The target is a BRO family protein from the Terrabacteria group.

Target sequence: MDNEIKLFEGNQIRSIWDSEKEEWYFSVVDVVGVLTDSKNPRRYWSDLKRKIKDEEGAIQLYENIVQLKLKAPDGKMRETDVADMQGIFRIIQSVPSPKENHLRCG

Starting antibody Fv, numbered sequentially along each chain: VH: QVQLQQSGAEVKKPGESLKISCKGSGYSSTNAIIGWVRQMPGKGLEWMGIIFVKLSMKRYSPSFQGQVTISADKSISTAYMQWSSLKASDTAMYYCARVMRDKSSSPGRGNNPVYDIWGQGTMVTVSS VL: DIQMTQSPSTLSASVGDRVTITCRASQSIGSNLAWYQQKPGKAPKLLIYQASTLQSGVPSRFSGSESGTEFTLTISSLQPDDFATYYCQQEYNLPVTFGQGTKLEIK

Here is the predicted structure of the unmutated complex.
């Protein structure tokens, strides 16, 4: 099953339709790459995922994350974390703002 | 300080279109996640949907899917709700609210939406 | 979708009373529950999240607890400022769902 590139405000996000669940899944690394100033979004996600895994709430997030083989930028098929929109929103909330000093919430 | 300023009250007729706004000010506006909540007169809170402003990635409540359009303009830190054809049953108060960020003491923790900052509300009245 | 059922719908109490409001989830949600206070003509205000964590600036007379799928908001000594409508909200899954609300009135 081939992934599809979707545009979100001009940003390319690899996406795949799960016909059984009737849900779109999105490449987590692609979303994280847009959110952060990091030049290595794969490493950023790997580090963030490890921190989330250690938190009490992480079980809920892992229910939304699936590994699927997607075409990488180099053309090879690689295991890639994908998440449905619910999982994407959970991940976005966990990503610190790049230029944020002490946020008002904390 | 973070604030959400909503557009002013609206009085409309059935069949008219409407776009209301929710402008964020303060900090980190492009990374904001904004939810929309309806409150019909004398009734409780109803979740309508959510949008990540930076990417305009969004999810609607099943009850409101196809009824409204949620959108954003990240360049002015503003989320919108639109109706193409208002009904009298759309008469309600409409709130926007910001999803609370993870606290710095627990960075990277995944949470579902909890709303820590609310706009003042936009009253929409639809009558003949 | 997760249904949240509040009880009672209306509660009459006097200043100084201990007040409890209950919210039941239709399925297990862990500690993923928030409480909001809303006064007439005003936006809701977050009081408690993660079942028992007080939001900054909320008076310590407010507390939250949980047992299974039942969640309780407690006001230990009711003050005049506490007469309002209270809503629970599950934090577990989309779509976000609220309880029906509990109106706390002066007796």
């Amino acid at each position: 099953m081939d992934n599809e590139i979707k545009l979100f405000e001009g940003n390319q996000i690899r996406s795949i339709w799960d016909s059984e669940k009737e849900e779109w899944y999105f490449s987590v690394v692609d979303v994280v790459g847009v959110l952060t100033d990091s030049k290595n979004p794969r490493r950023y996600w790997s580090d963030l995922k490890r921190k989330i895994k250690d938190e009490e709430g992480a079980i809920q997030l892992y229910e939304n994350i699936v590994q699927l083989k997607l075409k990488a930028p180099d053309g090879k098929m690689r295991e890639t974390d994908v998440a449905d929109m619910q999982g994407i929103f959970r991940i976005i909330q966990s990503v610190p703002s790049p230029k944020e000093n002490h946020l008002r919430c904390g | 300080q973070v604030q959400l300023q909503q557009s002013g009250a609206e009085v409309k007729k059935p069949g008219e279109s409407l776009k209301i706004s929710c402008k964020g000010s303060g900090y980190s506006s492009t990374n904001a996640i904004i939810g929309w909540v309806r409150q019909m007169p004398g009734k409780g809170l109803e979740w309508m949907g959510i949008i990540f402003v930076k990417l305009s990635m969004k999810r609607y409540s099943p009850s409101f899917q196809g009824q409204v359009t949620i959108s954003a303009d990240k360049s002015i830190s503003t989320a919108y709700m639109q109706w193409s054809s208002l009904k009298a049953s759309d008469t309600a108060m409409y709130y926007c609210a910001r999803v609370m960020r993870d606290k710095s003491s627990s960075p990277g923790r995944g949470n579902n939406p909890v709303y820590d900052i609310w706009g003042q509300g936009t009253m929409v009245t639809v009558s003949s | 979708d997760i249904q949240m059922t509040q009880s009672p719908s209306t509660l009459s109490a006097s200043v100084g009373d201990r007040v409890t409001i209950t919210c039941r989830a239709s399925q297990s949600i862990g500690s993923n529950l928030a409480w909001y206070q809303q006064k007439p003509g005003k936006a809701p205000k977050l009081l408690i999240y993660q079942a028992s964590t007080l939001q900054s600036g909320v008076p310590s007379r407010f507390s939250g607890s949980e047992s299974g799928t039942e969640f309780t908001l407690t006001i230990s000594s009711l003050q005049p400022d506490d007469f309002a409508t209270y809503y629970c909200q599950q934090e577990y899954n989309l779509p976000v769902t609220f309880g029906q609300g509990t109106k706390l009135e002066i007796k």

All structures and binding effects described here come from computation, not from measurement.

Once heavy-chain L55V/S104R/P113G is introduced, the binder is predicted to become much weaker than the starting design, which is the initial reference. Leu55 in CDR-H2 rests against target Phe8, Asn11 and Val34. The shorter valine keeps Val34 but trades the other two for Ile13. In CDR-H3, position 104 makes no lasting contact and position 113 only grazes target Gln93, before and after. Poorer filling at 55 may contribute, though glycine could also loosen CDR-H3.

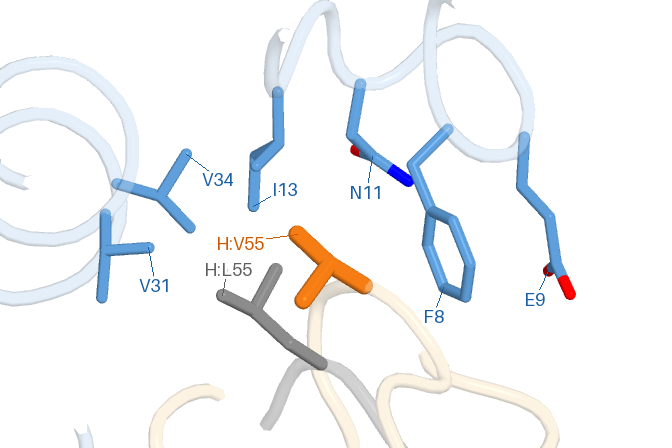
Heavy-chain L55V near target Phe8, Asn11, Ile13 and Val34, with the old side chain gray, the new one orange and target residues blue. Throughout, dashed lines are the polar contacts of just the one model drawn; the text goes by what most predictions agree on, which may be fewer bonds.

In the presence of heavy-chain L55T/N111G/D116N, predicted binding appears diminished. The binder adopts a different pose, with the small, polar Thr55 against target Val66, away from the leucine's site. The backbone hydrogen bond from CDR-H3 Asn111 to target Gln93 disappears, and position 116 stays out of steady contact. With the whole binder moved, no single substitution can be blamed.

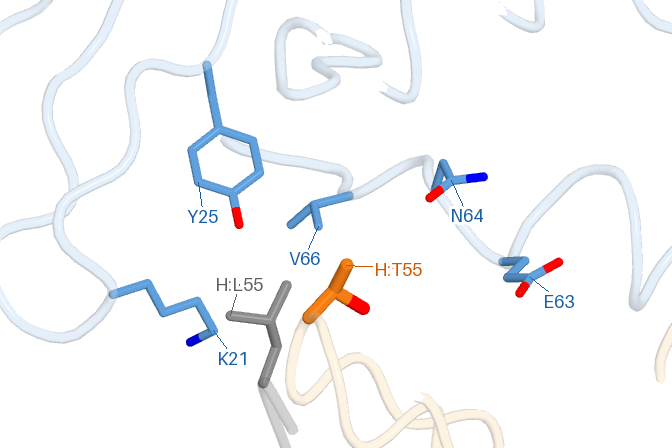
Heavy-chain L55T, with the old binder laid onto the new pose, near target Glu63, Asn64 and Val66.

The mutant with heavy-chain N31H/R101W and light-chain Y92W is predicted to bind far less tightly than the reference. In CDR-H1, His31 meets target Pro98 and hydrogen-bonds to target Asn101. In CDR-H3, Trp101 replaces the arginine's hydrogen bond to the target Val95 backbone with packing against Ile92, Ser97 and Pro98. Light-chain Trp92 keeps the tyrosine's contacts. The pose shifts, however, pulling heavy-chain Phe52 off target Phe89 and Leu55 off target Phe8 and Asn11, which may outweigh the gains.

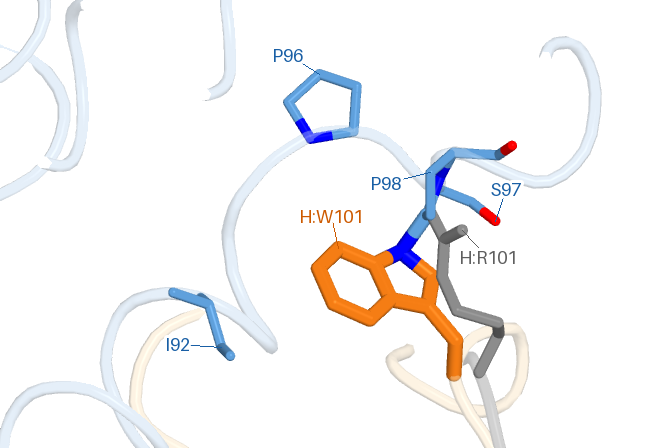
Heavy-chain R101W, with the old binder laid onto the new pose, near target Ile92, Ser97 and Pro98.

Should the binder carry heavy-chain F52I/P113G and light-chain N32H, its affinity is expected to fall. Phe52 in CDR-H2 spans target Leu35, Phe89 and Ile92, and the smaller isoleucine no longer reaches Leu35. Heavy-chain Lys54 and Leu55 engage that residue instead, while Leu55 leaves target Phe8 and Asn11. Gly113 makes no lasting contact. Light-chain His32 gains a hydrogen bond to target Gln60, apparently too little to offset the other changes.

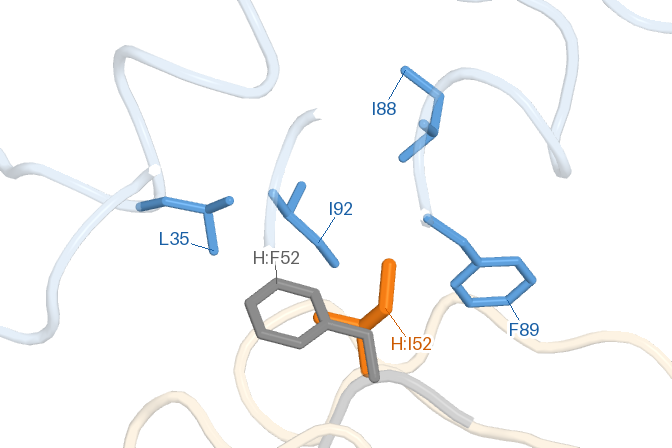
Heavy-chain F52I beside target Leu35, Phe89 and Ile92.

If heavy-chain N31I/R109M and light-chain Y92S are engineered in, the target is predicted to find the binder a much looser partner. Ile31 settles against target Val95 and Ser97, but CDR-H3 position 109 loses its backbone hydrogen bond to target Ser94. Light-chain Ser92 gives up the tyrosine's packing against target Gln60, and its backbone bonds to Gln86 instead of Arg90. The pose shifts, and although heavy-chain Lys54 gains a salt bridge to target Asp37, Leu55 again leaves Phe8 and Asn11.

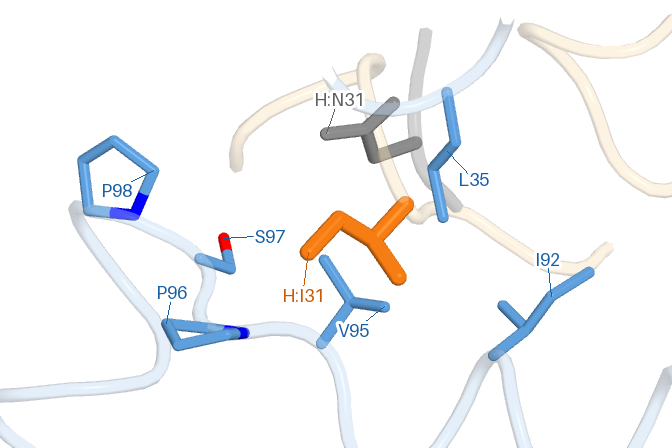
Heavy-chain N31I near target Val95, Ser97 and Pro98.

With heavy-chain R101W introduced alone, the modelled binder becomes weaker. The indole lies against target Ile92 and Ser97, but the hydrogen bond to the Val95 backbone is gone. Heavy-chain Val99 also loses target Gln93, and Leu55 loses target Phe8. The exposed backbone here seems better served by arginine's flexible hydrogen-bond donor than by a rigid ring.

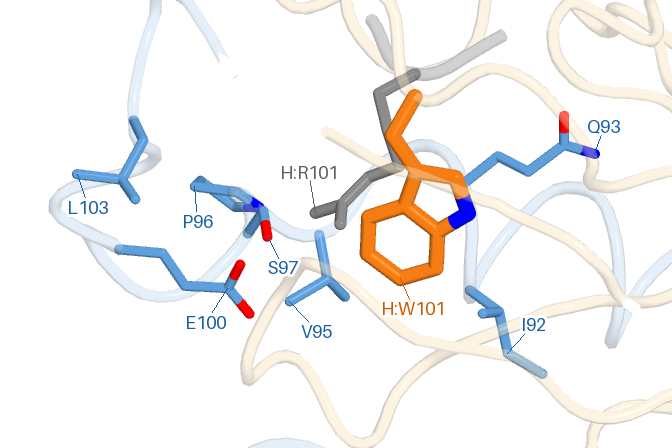
Heavy-chain R101W beside target Ile92, Val95 and Ser97.

In the presence of heavy-chain I50S/F52R/D116S, predicted binding appears greatly diminished. No reliable pose emerges, so the new contacts are unknown. In the reference, Ile50 and Phe52 both cover target Phe89, while Asp116 has no steady partner. Putting a small polar residue and a charge against this hydrophobic surface is a plausible cause.

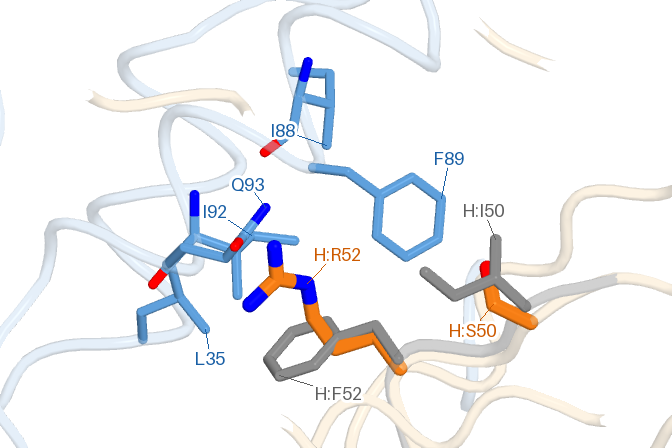
Heavy-chain I50S/F52R, with the mutant laid onto the earlier design's pose, near target Leu35, Phe89 and Ile92.

The heavy-chain N31K mutant is predicted to bind less tightly than the reference. Asn31 only skims target Leu35, Ser97 and Pro98, whereas lysine lies along Leu35 and forms a salt bridge with Asp37. Meanwhile, heavy-chain Lys54 loses its hydrogen bond to the target Val34 backbone. An exposed salt bridge often gains little because both charges must shed water, and this one may not repay the disturbance.

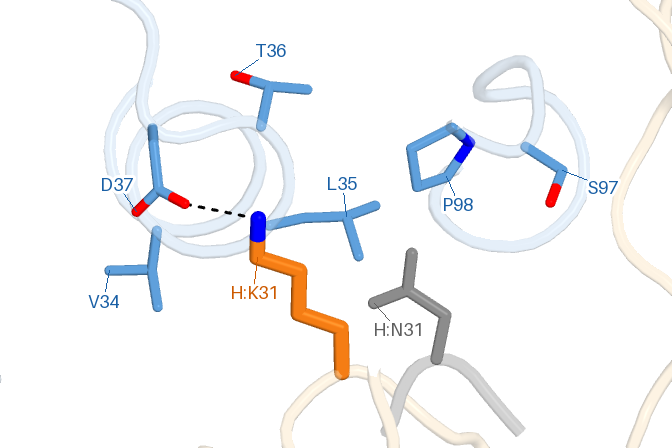
Heavy-chain N31K near target Val34, Leu35 and Asp37.

Should the binder carry heavy-chain L55F, its predicted affinity falls sharply. The ring keeps target Phe8 and Val34 and exchanges Asn11 for Ile13. Its neighbours suffer: heavy-chain Lys54 loses its bond to the target Val34 backbone, Ser56 its packing against Glu9, and Met57 its contact with Ile88. Since both substitutes valine and phenylalanine are hydrophobic, shape probably matters here as well as chemistry.

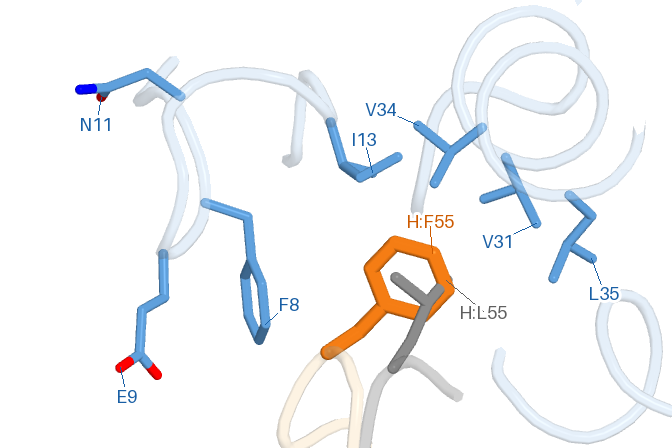
Heavy-chain L55F among target Phe8, Asn11, Ile13 and Val34.

If heavy-chain K58F is engineered in, the target is expected to find the binder an essentially unchanged partner. Lysine and phenylalanine alike only brush target Met85 and Phe89. This CDR-H2 position seems too peripheral for a ring to add useful packing, and Lys58 stays.

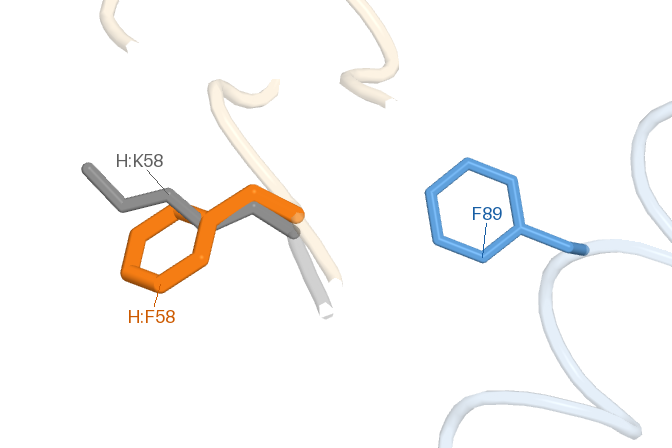
Heavy-chain K58F near target Phe89.

Once light-chain Y92R is introduced, the binder is predicted to become tighter, and this mutant becomes the reference. The CDR-L3 arginine preserves packing against target Gln60, although the backbone hydrogen bond to Arg90 is not seen in this model. Heavy-chain Asp102 gains contact with target Gln93, and Pro107 with target Lys51. A positive charge may suit the nearby target Glu63, but the direct contacts do not explain the gain.

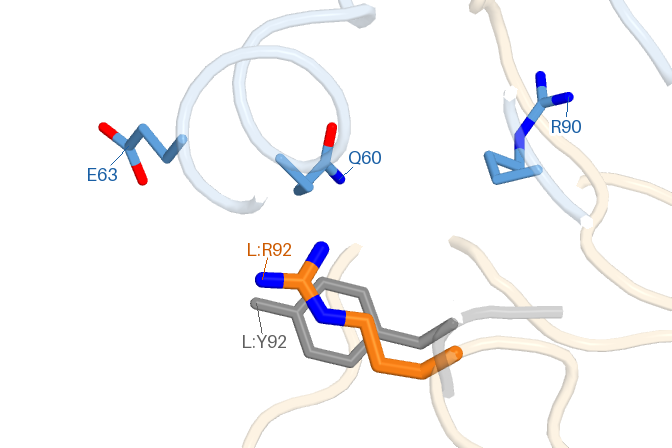
Light-chain Y92R near target Gln60, Glu63 and Arg90.

In the presence of heavy-chain N31L/I33L/N112L, predicted binding appears enhanced, and all three substitutions join Y92R in the reference. Leu31 turns a marginal contact into packing against target Leu35, Ile92 and Val95. Leu33 retains target Phe89 and Ile92 and adds Gln93. In CDR-H3, Leu112 lies against target Gln86 and Arg90, where asparagine made only glancing contact. Heavy-chain Phe52 loses target Phe89, but light-chain Leu94 picks it up. Fuller nonpolar coverage of this helical face is a likely explanation, though no leucine is tested alone.

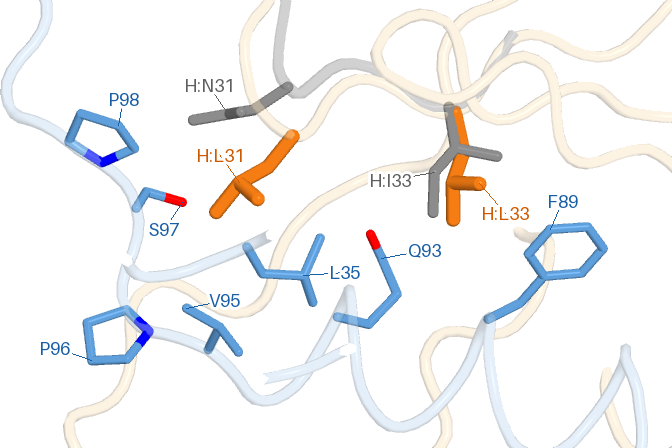
Heavy-chain N31L/I33L near target Leu35, Phe89, Gln93 and Val95.

The heavy-chain R59W mutant is predicted to bind about as tightly as the reference. This CDR-H2 position surrenders its salt bridge to target Glu23 for a hydrogen bond to the Met85 backbone and packing against Met85, Ile88, Phe89 and Ile92. Heavy-chain Leu31 loses target Ile92 and light-chain Leu94 loses target Phe89, suggesting that the indole partly takes over surface already covered. Arg59 is retained.

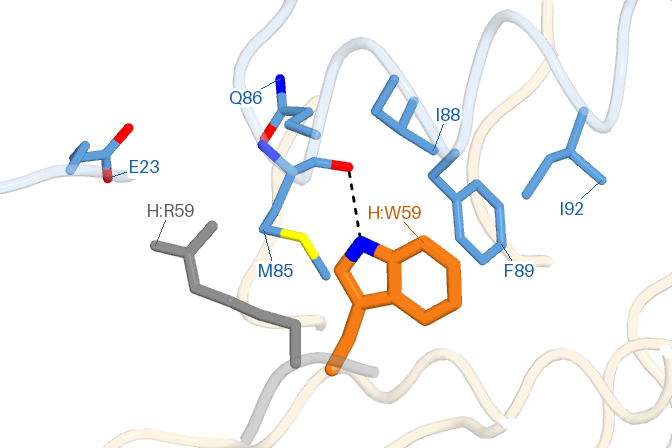
Heavy-chain R59W near target Glu23, Met85, Ile88, Phe89 and Ile92.

Should the binder carry heavy-chain F52L/S56Y and light-chain R92H, its affinity is expected to drop steeply. Leu52 keeps target Leu35 and Ile92, while Tyr56 leans on target Glu9 without serine's hydrogen bond. In the current reference, light-chain Arg92 forms a salt bridge with target Glu63, despite sitting near the like-charged Arg90. Histidine hydrogen-bonds to target Gln60 but forfeits that bridge. The lost links to the glutamates may account for the decline, though their shares cannot be separated.

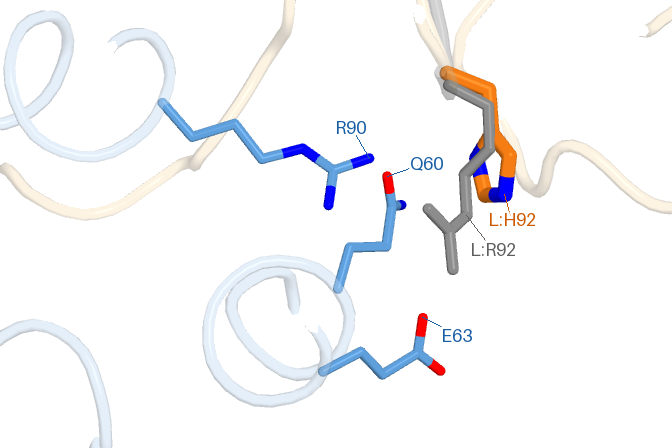
Light-chain R92H near target Gln60, Glu63 and Arg90.

If heavy-chain L55W is engineered in, the target is predicted to find the binder a looser partner. Tryptophan spreads over target Phe8, Glu9, Val31, Val34 and Leu35 and hydrogen-bonds to Glu9, but loses Asn11. Heavy-chain Ser56 gives up its own bond to Glu9, and Leu31 leaves target Ile92. Even with a new salt bridge from heavy-chain Lys54 to Glu9, the broader contact seems not to replace leucine's fit.

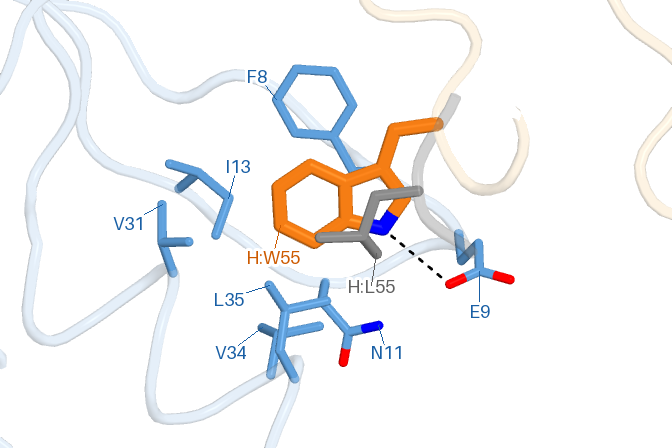
Heavy-chain L55W among target Phe8, Glu9, Asn11, Val34 and Leu35.

The best design overall combines heavy-chain N31L/I33L/N112L with light-chain Y92R. It is predicted to bind far better than the start, with a confidently modelled interface.

Final sequence: VH: QVQLQQSGAEVKKPGESLKISCKGSGYSSTLALIGWVRQMPGKGLEWMGIIFVKLSMKRYSPSFQGQVTISADKSISTAYMQWSSLKASDTAMYYCARVMRDKSSSPGRGNLPVYDIWGQGTMVTVSS VL: DIQMTQSPSTLSASVGDRVTITCRASQSIGSNLAWYQQKPGKAPKLLIYQASTLQSGVPSRFSGSESGTEFTLTISSLQPDDFATYYCQQERNLPVTFGQGTKLEIK

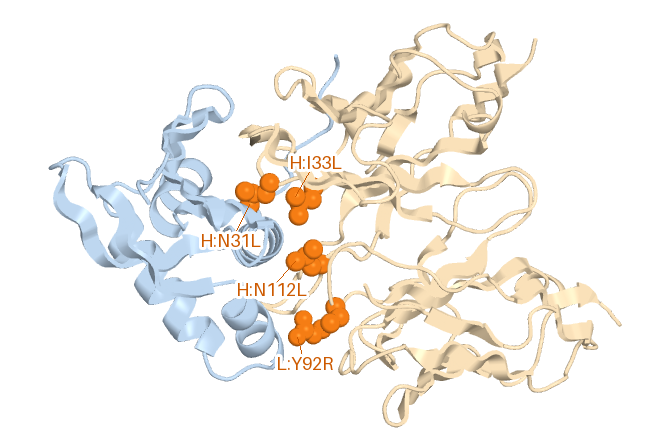
The whole final complex, with the target pale blue, the binder pale orange and side chains that differ from the start as orange spheres.

For this target, the predictions favor nonpolar coverage of Leu35, Phe89, Ile92 and Val95, supplied by heavy-chain Leu31, Leu33, Ile50 and Phe52. Heavy-chain Leu112 extends the packing to target Gln86 and Arg90, and Met57 covers target Phe8, Phe26, Met85 and Ile88. At heavy-chain 55, they favor leucine against target Phe8, Asn11 and Val34. Both aromatic replacements fare worse alone, as do the smaller ones in combination.

Around this core, they favor heavy-chain Arg101 bonding to the target Val95 backbone and light-chain Arg92 near Gln60 and Glu63. Heavy-chain Ser56 bonding to target Glu9 is worth keeping, though it is never changed alone. Heavy-chain 58 and 59 each tolerate an aromatic residue without predicted gain. The changes to avoid are lysine at heavy-chain 31, tryptophan at 101, probably polar or charged residues at 50 and 52, and substitutions that win new contacts by unseating CDR-H2.